Designing an antibody Fv against ribonuclease P protein component

The target is the ribonuclease P protein component from Phycisphaerae: MLFSRKARLTSKDDFARMFSEGTRKKSGPLLVYRRENELDRARLGLSVPKRVGNAVVRNLIKRRCREAFRALQHDLPGLDIMVTVRFHSPLPMESYKKLIVDGISK

The starting Fv, with heavy chain (HC) and light chain (LC) each numbered sequentially: VH: EVQLVESGGGLVQPKGSLKLSCAASGFTSSKNYMNWVRQAPGKGLEWVARIESKLNKYVTYYADSVKDRFTISRDDSQSMLYLQMNNLKTEDTAMYYCVRGRSRYWGQGTSVTVSS VL: DIQMTQSPASLSASVGETVTITCRASGNVNNNLAWFQQKQGKSPQLLVYNANTLLDGVPSRFSGSGSGTQYSLKINSLQPEDFGSYYCQHSSWNGFTFGGGTKLEIK

In silico complex, binder last:
Amino acid sequence: MLFSRKARLTSKDDFARMFSEGTRKKSGPLLVYRRENELDRARLGLSVPKRVGNAVVRNLIKRRCREAFRALQHDLPGLDIMVTVRFHSPLPMESYKKLIVDGISK
Amino acid sequence: EVQLVESGGGLVQPKGSLKLSCAASGFTSSKNYMNWVRQAPGKGLEWVARIESKLNKYVTYYADSVKDRFTISRDDSQSMLYLQMNNLKTEDTAMYYCVRGRSRYWGQGTSVTVSS
Amino acid sequence: DIQMTQSPASLSASVGETVTITCRASGNVNNNLAWFQQKQGKSPQLLVYNANTLLDGVPSRFSGSGSGTQYSLKINSLQPEDFGSYYCQHSSWNGFTFGGGTKLEIK
């Protein structure tokens, strides 16, 4: 299933709320923010800065993180999740899945 | 269709105990945070307690007004949420609501009256 | 801990009027604020979350606004079904805080 528009964190206000009220946890090369939302579905925002690699590398990481989220989302409560990616060699989707689960755990 | 149905309320004397129950249906209870919220007669809403999902190891939180007297718990195999209320006081008189998540889904409430 | 001061405590208005209810937080809540409606004898119902986002199915005559420590709920063209009590709420990872409520009565 494609990563739908409704599953995305995209607004400036969404990110501000994540930084002010969310919790932050380092999970390997990921910095994972989480905040409960008022929806009955999880949402994902990604930040893959240029320092991580060229466009090919960054798009690969984005795709694999989105695939990992898609595998998780129907098992998650209403959480807004933002993932900021630090420099690393791209990992398999299953690794990003485990890292995201660790990052949203308290 | 999410449904939350509270029960176990009633009349109790001060220093007594009650255990409230909330039967949940229409969702997988273990994946959800659950809360109790109360409302004294003619008064506003007051959050009471929260229990985390299984992913977050069922960690609990309490309002200062009920700490050490109330215990929130859950049984995900039966899709039940509980509130054990001990050493009750007259100020605990309220309608008690079971609430899923960030207050989007509410039960109808169960009434607790603490009176001599 | 954040405390929420809601005003007015009660408000009388006629059908068709526009009313505004305010909520002040003791510290910056950065739009982590929700509005609830409670009709007499019923459970509270979510109207607005994240300060200004209307829950699907809520009439567009409701709107939320504000930032920082000051927030408002506006109800345009009051309808008979809008009378009841209104609460603001701030949520954090370990609990909720509600405003004191506003009782909206028919004049």

All structures and effects on binding described here come from computational prediction, not from experiments.

The first step, HC R102N in CDR-H3, is predicted to weaken binding relative to the starting design, our initial reference. The arginine lies along target E36, N37 and E38, hydrogen bonding to the E36 backbone and forming a salt bridge with E38. Asparagine leaves the Fv without a reliable pose, suggesting that arginine's reach and charge outweigh any repulsion from nearby target R35.

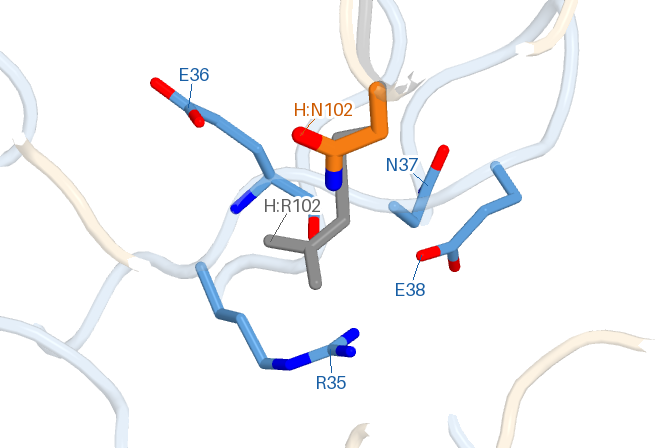
HC R102N, with the old side chain in gray, the new one in orange and target R35, E36, N37 and E38 in blue. Dashes in these pictures mark polar contacts in a single prediction; only those that persist from model to model count as bonds in the text.

HC E52W, in CDR-H2, is also predicted to weaken binding. The glutamate sits near the like-charged target E36 but pairs with target K106. Tryptophan gives up that salt bridge and adds bulk, either of which might explain why the complex becomes uncertain.

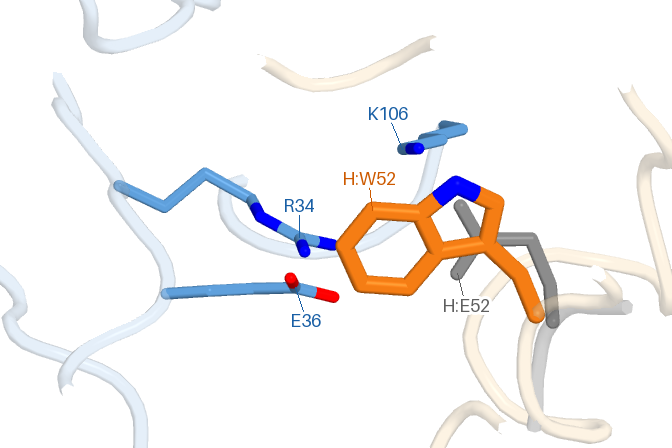
HC E52W laid onto the earlier pose, near target R34, E36 and K106.

In CDR-L2, the substitution LC N50V weakens predicted binding. The asparagine rests against target R17 and hydrogen bonds to it. Valine's side chain cannot make that bond, a plausible reason why no dependable pose emerges.

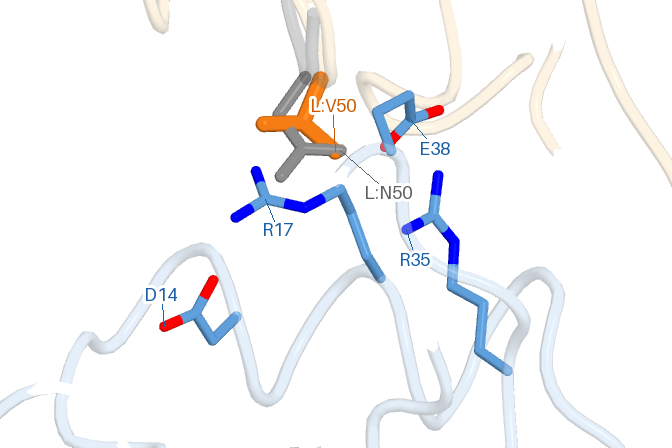
LC N50V laid onto the earlier pose, with target D14, R17, R35 and E38.

HC Y33F, in CDR-H1, leaves predicted binding about the same and is not kept. The ring packs against target E36 with or without its hydroxyl. Elsewhere, HC K31 gains contact with target P77, while the salt bridges from HC R50 to target E36 and from HC E52 to target K106 disappear, so neither seems essential.

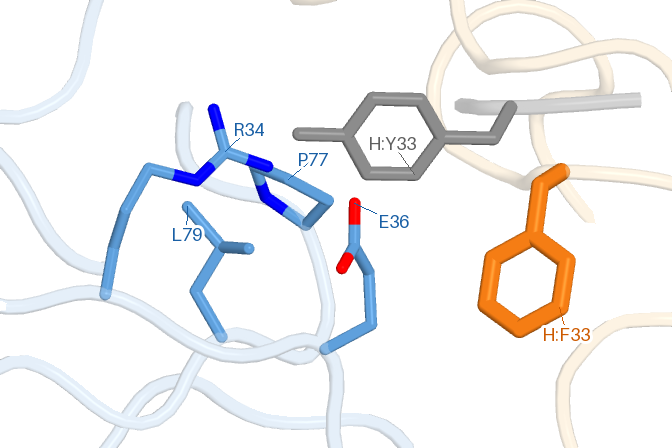
HC Y33F among target R34, E36, P77 and L79.

Back in CDR-H3, HC R102H is predicted to weaken binding. Histidine is shorter than arginine and mostly neutral, so it is unlikely to maintain the salt bridge to target E38. The variant cannot be placed with confidence.

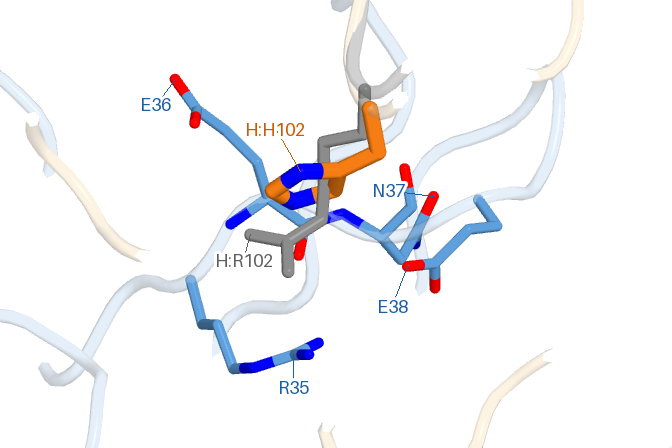
HC R102H beside target R35 through E38.

LC S92N, in CDR-L3, makes little difference to predicted binding, and the reference stands. Serine only grazes target E21, and asparagine finds no lasting partner. HC K31 gains a hydrogen bond to the target H74 backbone, while LC N32 stops packing against target R17.

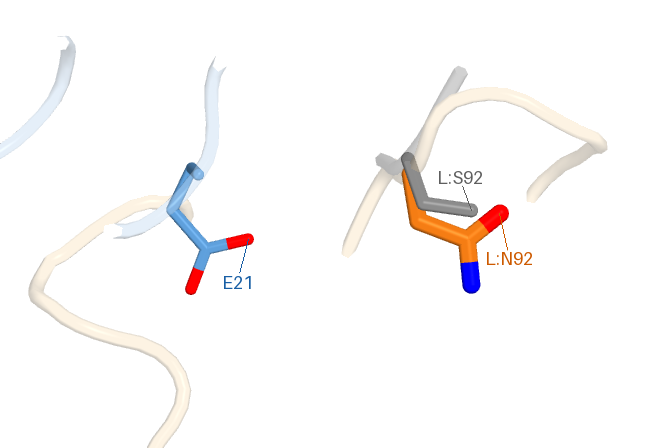
LC S92N and target E21.

With HC Y33R, binding is predicted to weaken. A positive charge might seem a good match for target E36, against which the tyrosine rests, yet no clear pose results. Since phenylalanine is tolerated, the position probably needs an aromatic ring.

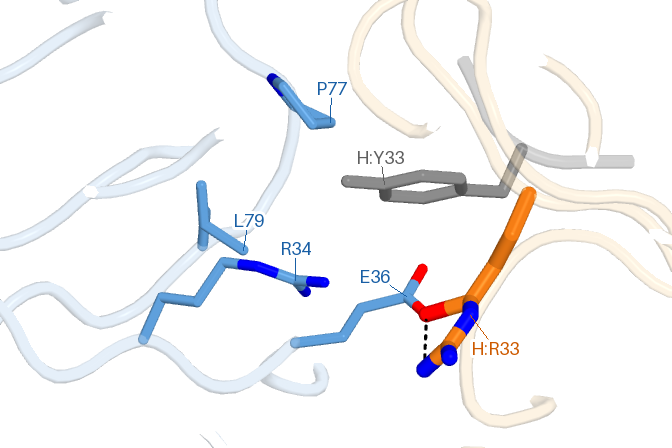
HC Y33R with target R34, E36, P77 and L79.

LC N50Y is likewise expected to weaken binding, and it leaves the pose uncertain. Tyrosine can form hydrogen bonds but is much larger than the asparagine that engages target R17. Together with the valine result, this suggests a need for a side chain both small and polar.

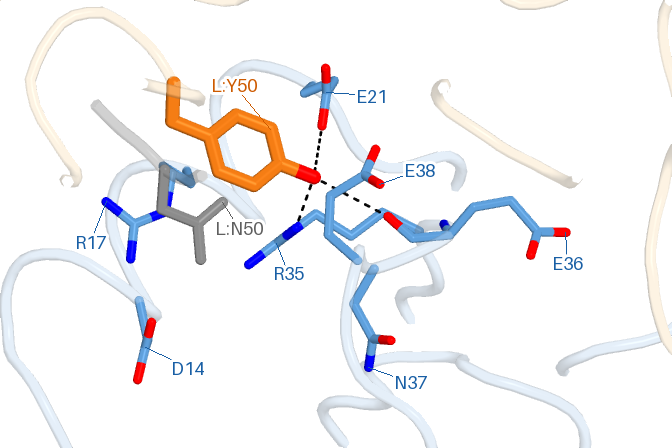
LC N50Y amid target residues including R17, E21, R35 and E38.

The next step, HC R102Y, weakens modelled binding. Tyrosine offers plenty of surface for target E36 through E38, but no charge, and its placement is unreliable. Asparagine, histidine and tyrosine all fall short, which points to a long, positive side chain for this acidic stretch.

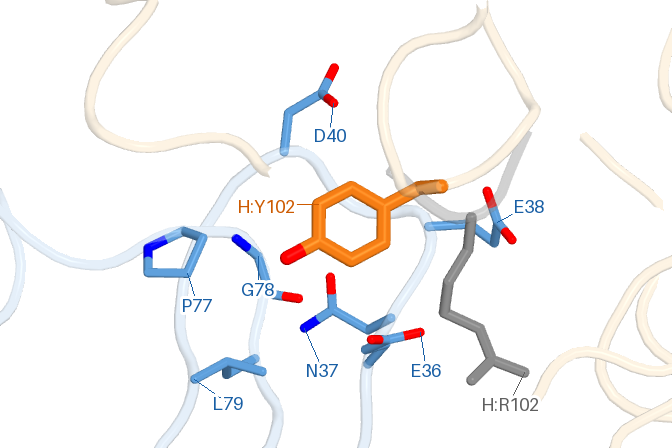
HC R102Y near target residues including E36, E38, D40 and P77.

HC N32D, in CDR-H1, is predicted to strengthen binding greatly and becomes the reference. Asparagine only brushes target P77, whereas aspartate packs against it, and the pose shifts. Target E36 gains a hydrogen bond from HC Y33, trades its salt bridge with HC R50 for one with HC R102, and no longer sits near the negative HC E52. HC R104 adds a hydrogen bond to the target E38 backbone, while HC N56 loses one to target R34. Proline offers aspartate no charge to pair with, so the benefit probably comes from this wider rearrangement.

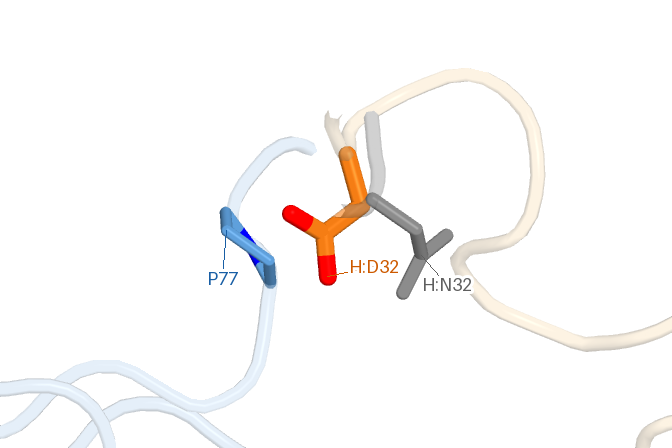
HC N32D next to target P77.

Against this reference, HC L55Y in CDR-H2 is predicted to weaken binding sharply. Leucine makes a hydrophobic contact with I104 on a target helix. Tyrosine merely skims target I104 and R34, and neighbouring HC N56 loses its packing against target K106. The larger ring apparently does not fit where leucine does.

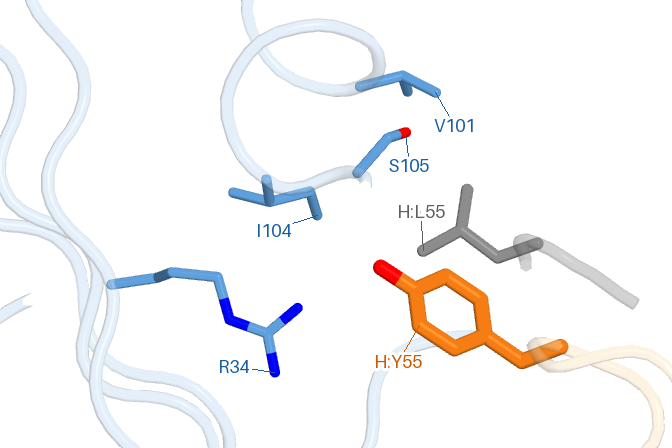
HC L55Y with target R34, V101, I104 and S105.

LC N30Y, in CDR-L1, also weakens predicted binding by a wide margin. The asparagine packs against target E21 and hydrogen bonds to its backbone, while tyrosine leans on target S20 in a shifted pose. HC D32 loses its packing with target P77, and target E36 loses its hydrogen bond with HC Y33 and salt bridge with HC R102. Like charges meet again, HC E52 with target E36 and HC R102 with target R35. Much of the rearrangement that followed HC N32D seems undone.

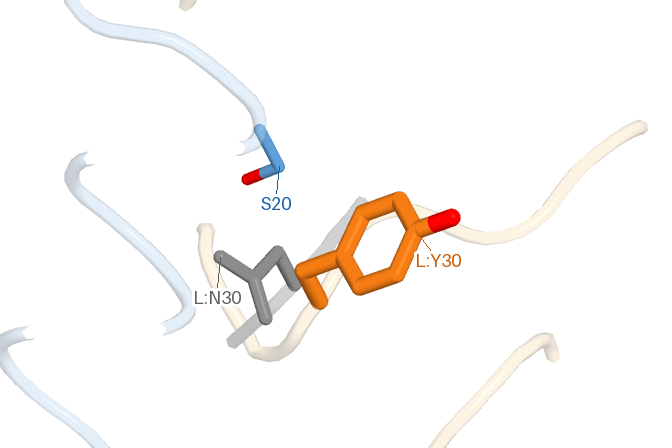
LC N30Y at target S20, with the old binder laid onto the new pose.

HC R104K, in CDR-H3, is predicted to strengthen binding and joins HC N32D in the reference. Like arginine, lysine packs against target E38, hydrogen bonds to its backbone and forms a salt bridge with target D40. A positive charge suits this acidic loop, but the contacts do not explain why lysine does better.

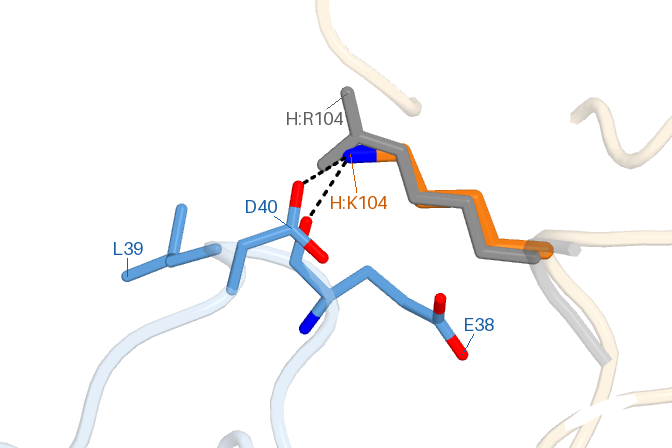
HC R104K beside target E38, L39 and D40.

Predicted binding is essentially unchanged by LC N30K, which is not carried forward. In the current reference the asparagine only lightly touches target S20 and E21, and lysine does the same, though HC S103 loses a hydrogen bond to target E38. A flexible chain may be easier to accommodate here than tyrosine's ring.

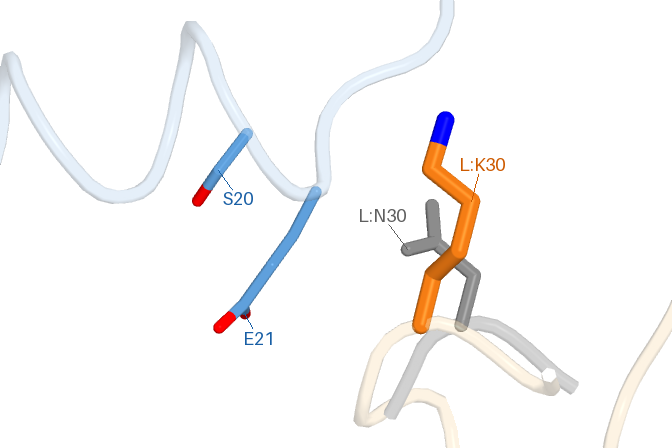
LC N30K near target S20 and E21.

The framework substitution LC Y49K is predicted to weaken binding severely. Tyrosine lies against target N37 and E38, and with lysine there is no trustworthy pose. The ring's broad packing surface seems to matter more than an opposite charge near the glutamate.

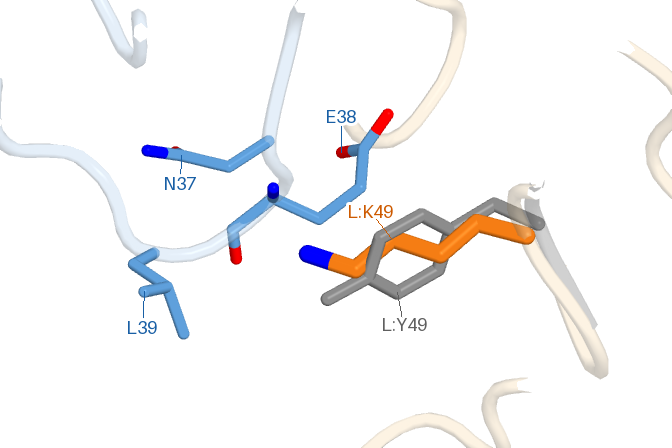
LC Y49K laid onto the earlier pose, by target N37, E38 and L39.

HC K104I greatly weakens predicted binding as well. Isoleucine is short, branched and nonpolar, and cannot replace lysine's salt bridge to target D40. The pose becomes uncertain, whereas both arginine and lysine support it, so charge is the likely requirement.

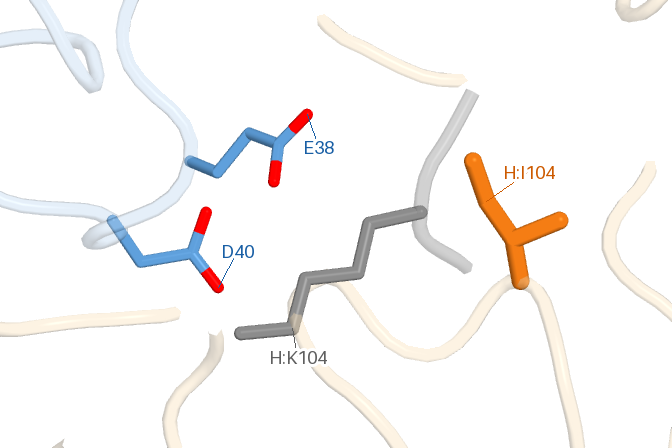
HC K104I with target E38 and D40.

With LC N31G, in CDR-L1, predicted binding holds about level and the reference stays. Asparagine hydrogen bonds to target E21 and packs against it, while glycine hardly reaches it. That contact appears to contribute little on balance.

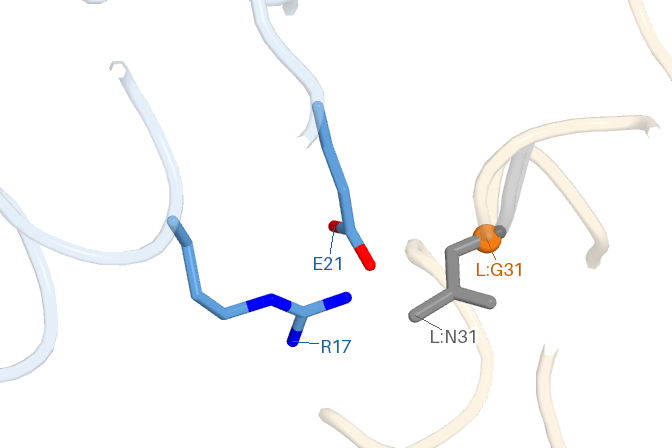
LC N31G near target R17 and E21.

LC W93D, in CDR-L3, is predicted to strengthen binding and is kept. Tryptophan has no consistent contact with the target, whereas aspartate forms a salt bridge with R34 on a target strand. The gain probably comes from turning an unengaged position into a charge pair.

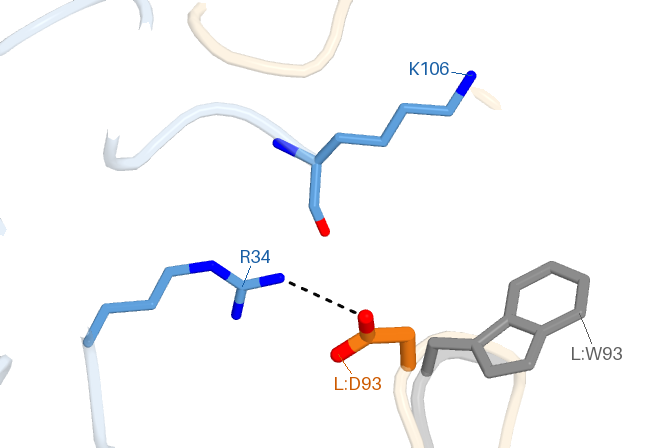
LC W93D with target R34 and K106.

The best design carries HC N32D, HC R104K and LC W93D. Its interface is modelled with confidence, and it is predicted to bind far more strongly than the starting Fv.

Its sequence is: VH: EVQLVESGGGLVQPKGSLKLSCAASGFTSSKDYMNWVRQAPGKGLEWVARIESKLNKYVTYYADSVKDRFTISRDDSQSMLYLQMNNLKTEDTAMYYCVRGRSKYWGQGTSVTVSS VL: DIQMTQSPASLSASVGETVTITCRASGNVNNNLAWFQQKQGKSPQLLVYNANTLLDGVPSRFSGSGSGTQYSLKINSLQPEDFGSYYCQHSSDNGFTFGGGTKLEIK

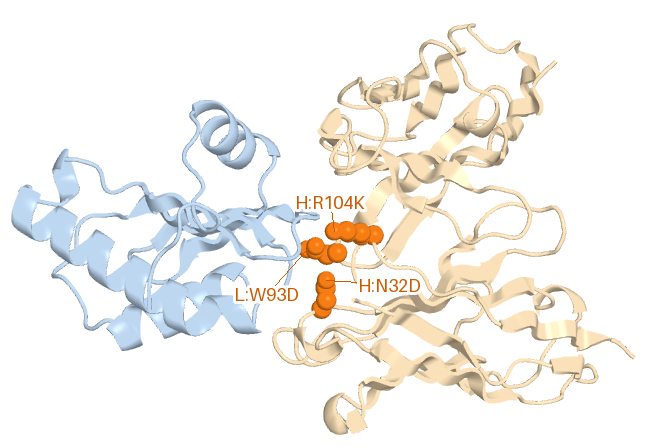
The final complex, with the target in pale blue, the binder in pale orange and the substituted side chains as orange spheres.

Against this target, the predictions favor long, positive CDR-H3 side chains facing the acidic stretch of target E36, E38 and D40: arginine at HC 102 and lysine at HC 104, with HC Y105 also hydrogen bonding to target D40. They favor aromatic rings at HC 33 and LC 49 to pack along the same stretch. Around it, they favor aspartate at HC 32 against target P77, aspartate at LC 93 opposite target R34, leucine at HC 55 on target I104, and a small polar residue at LC 50, which ends up contacting target R17, R35 and E36.

The predictions argue against removing either of those CDR-H3 charges, against swapping the packing rings for positive residues just because a glutamate is near, and against placing bulky aromatics at HC 52, HC 55, LC 30 or LC 50.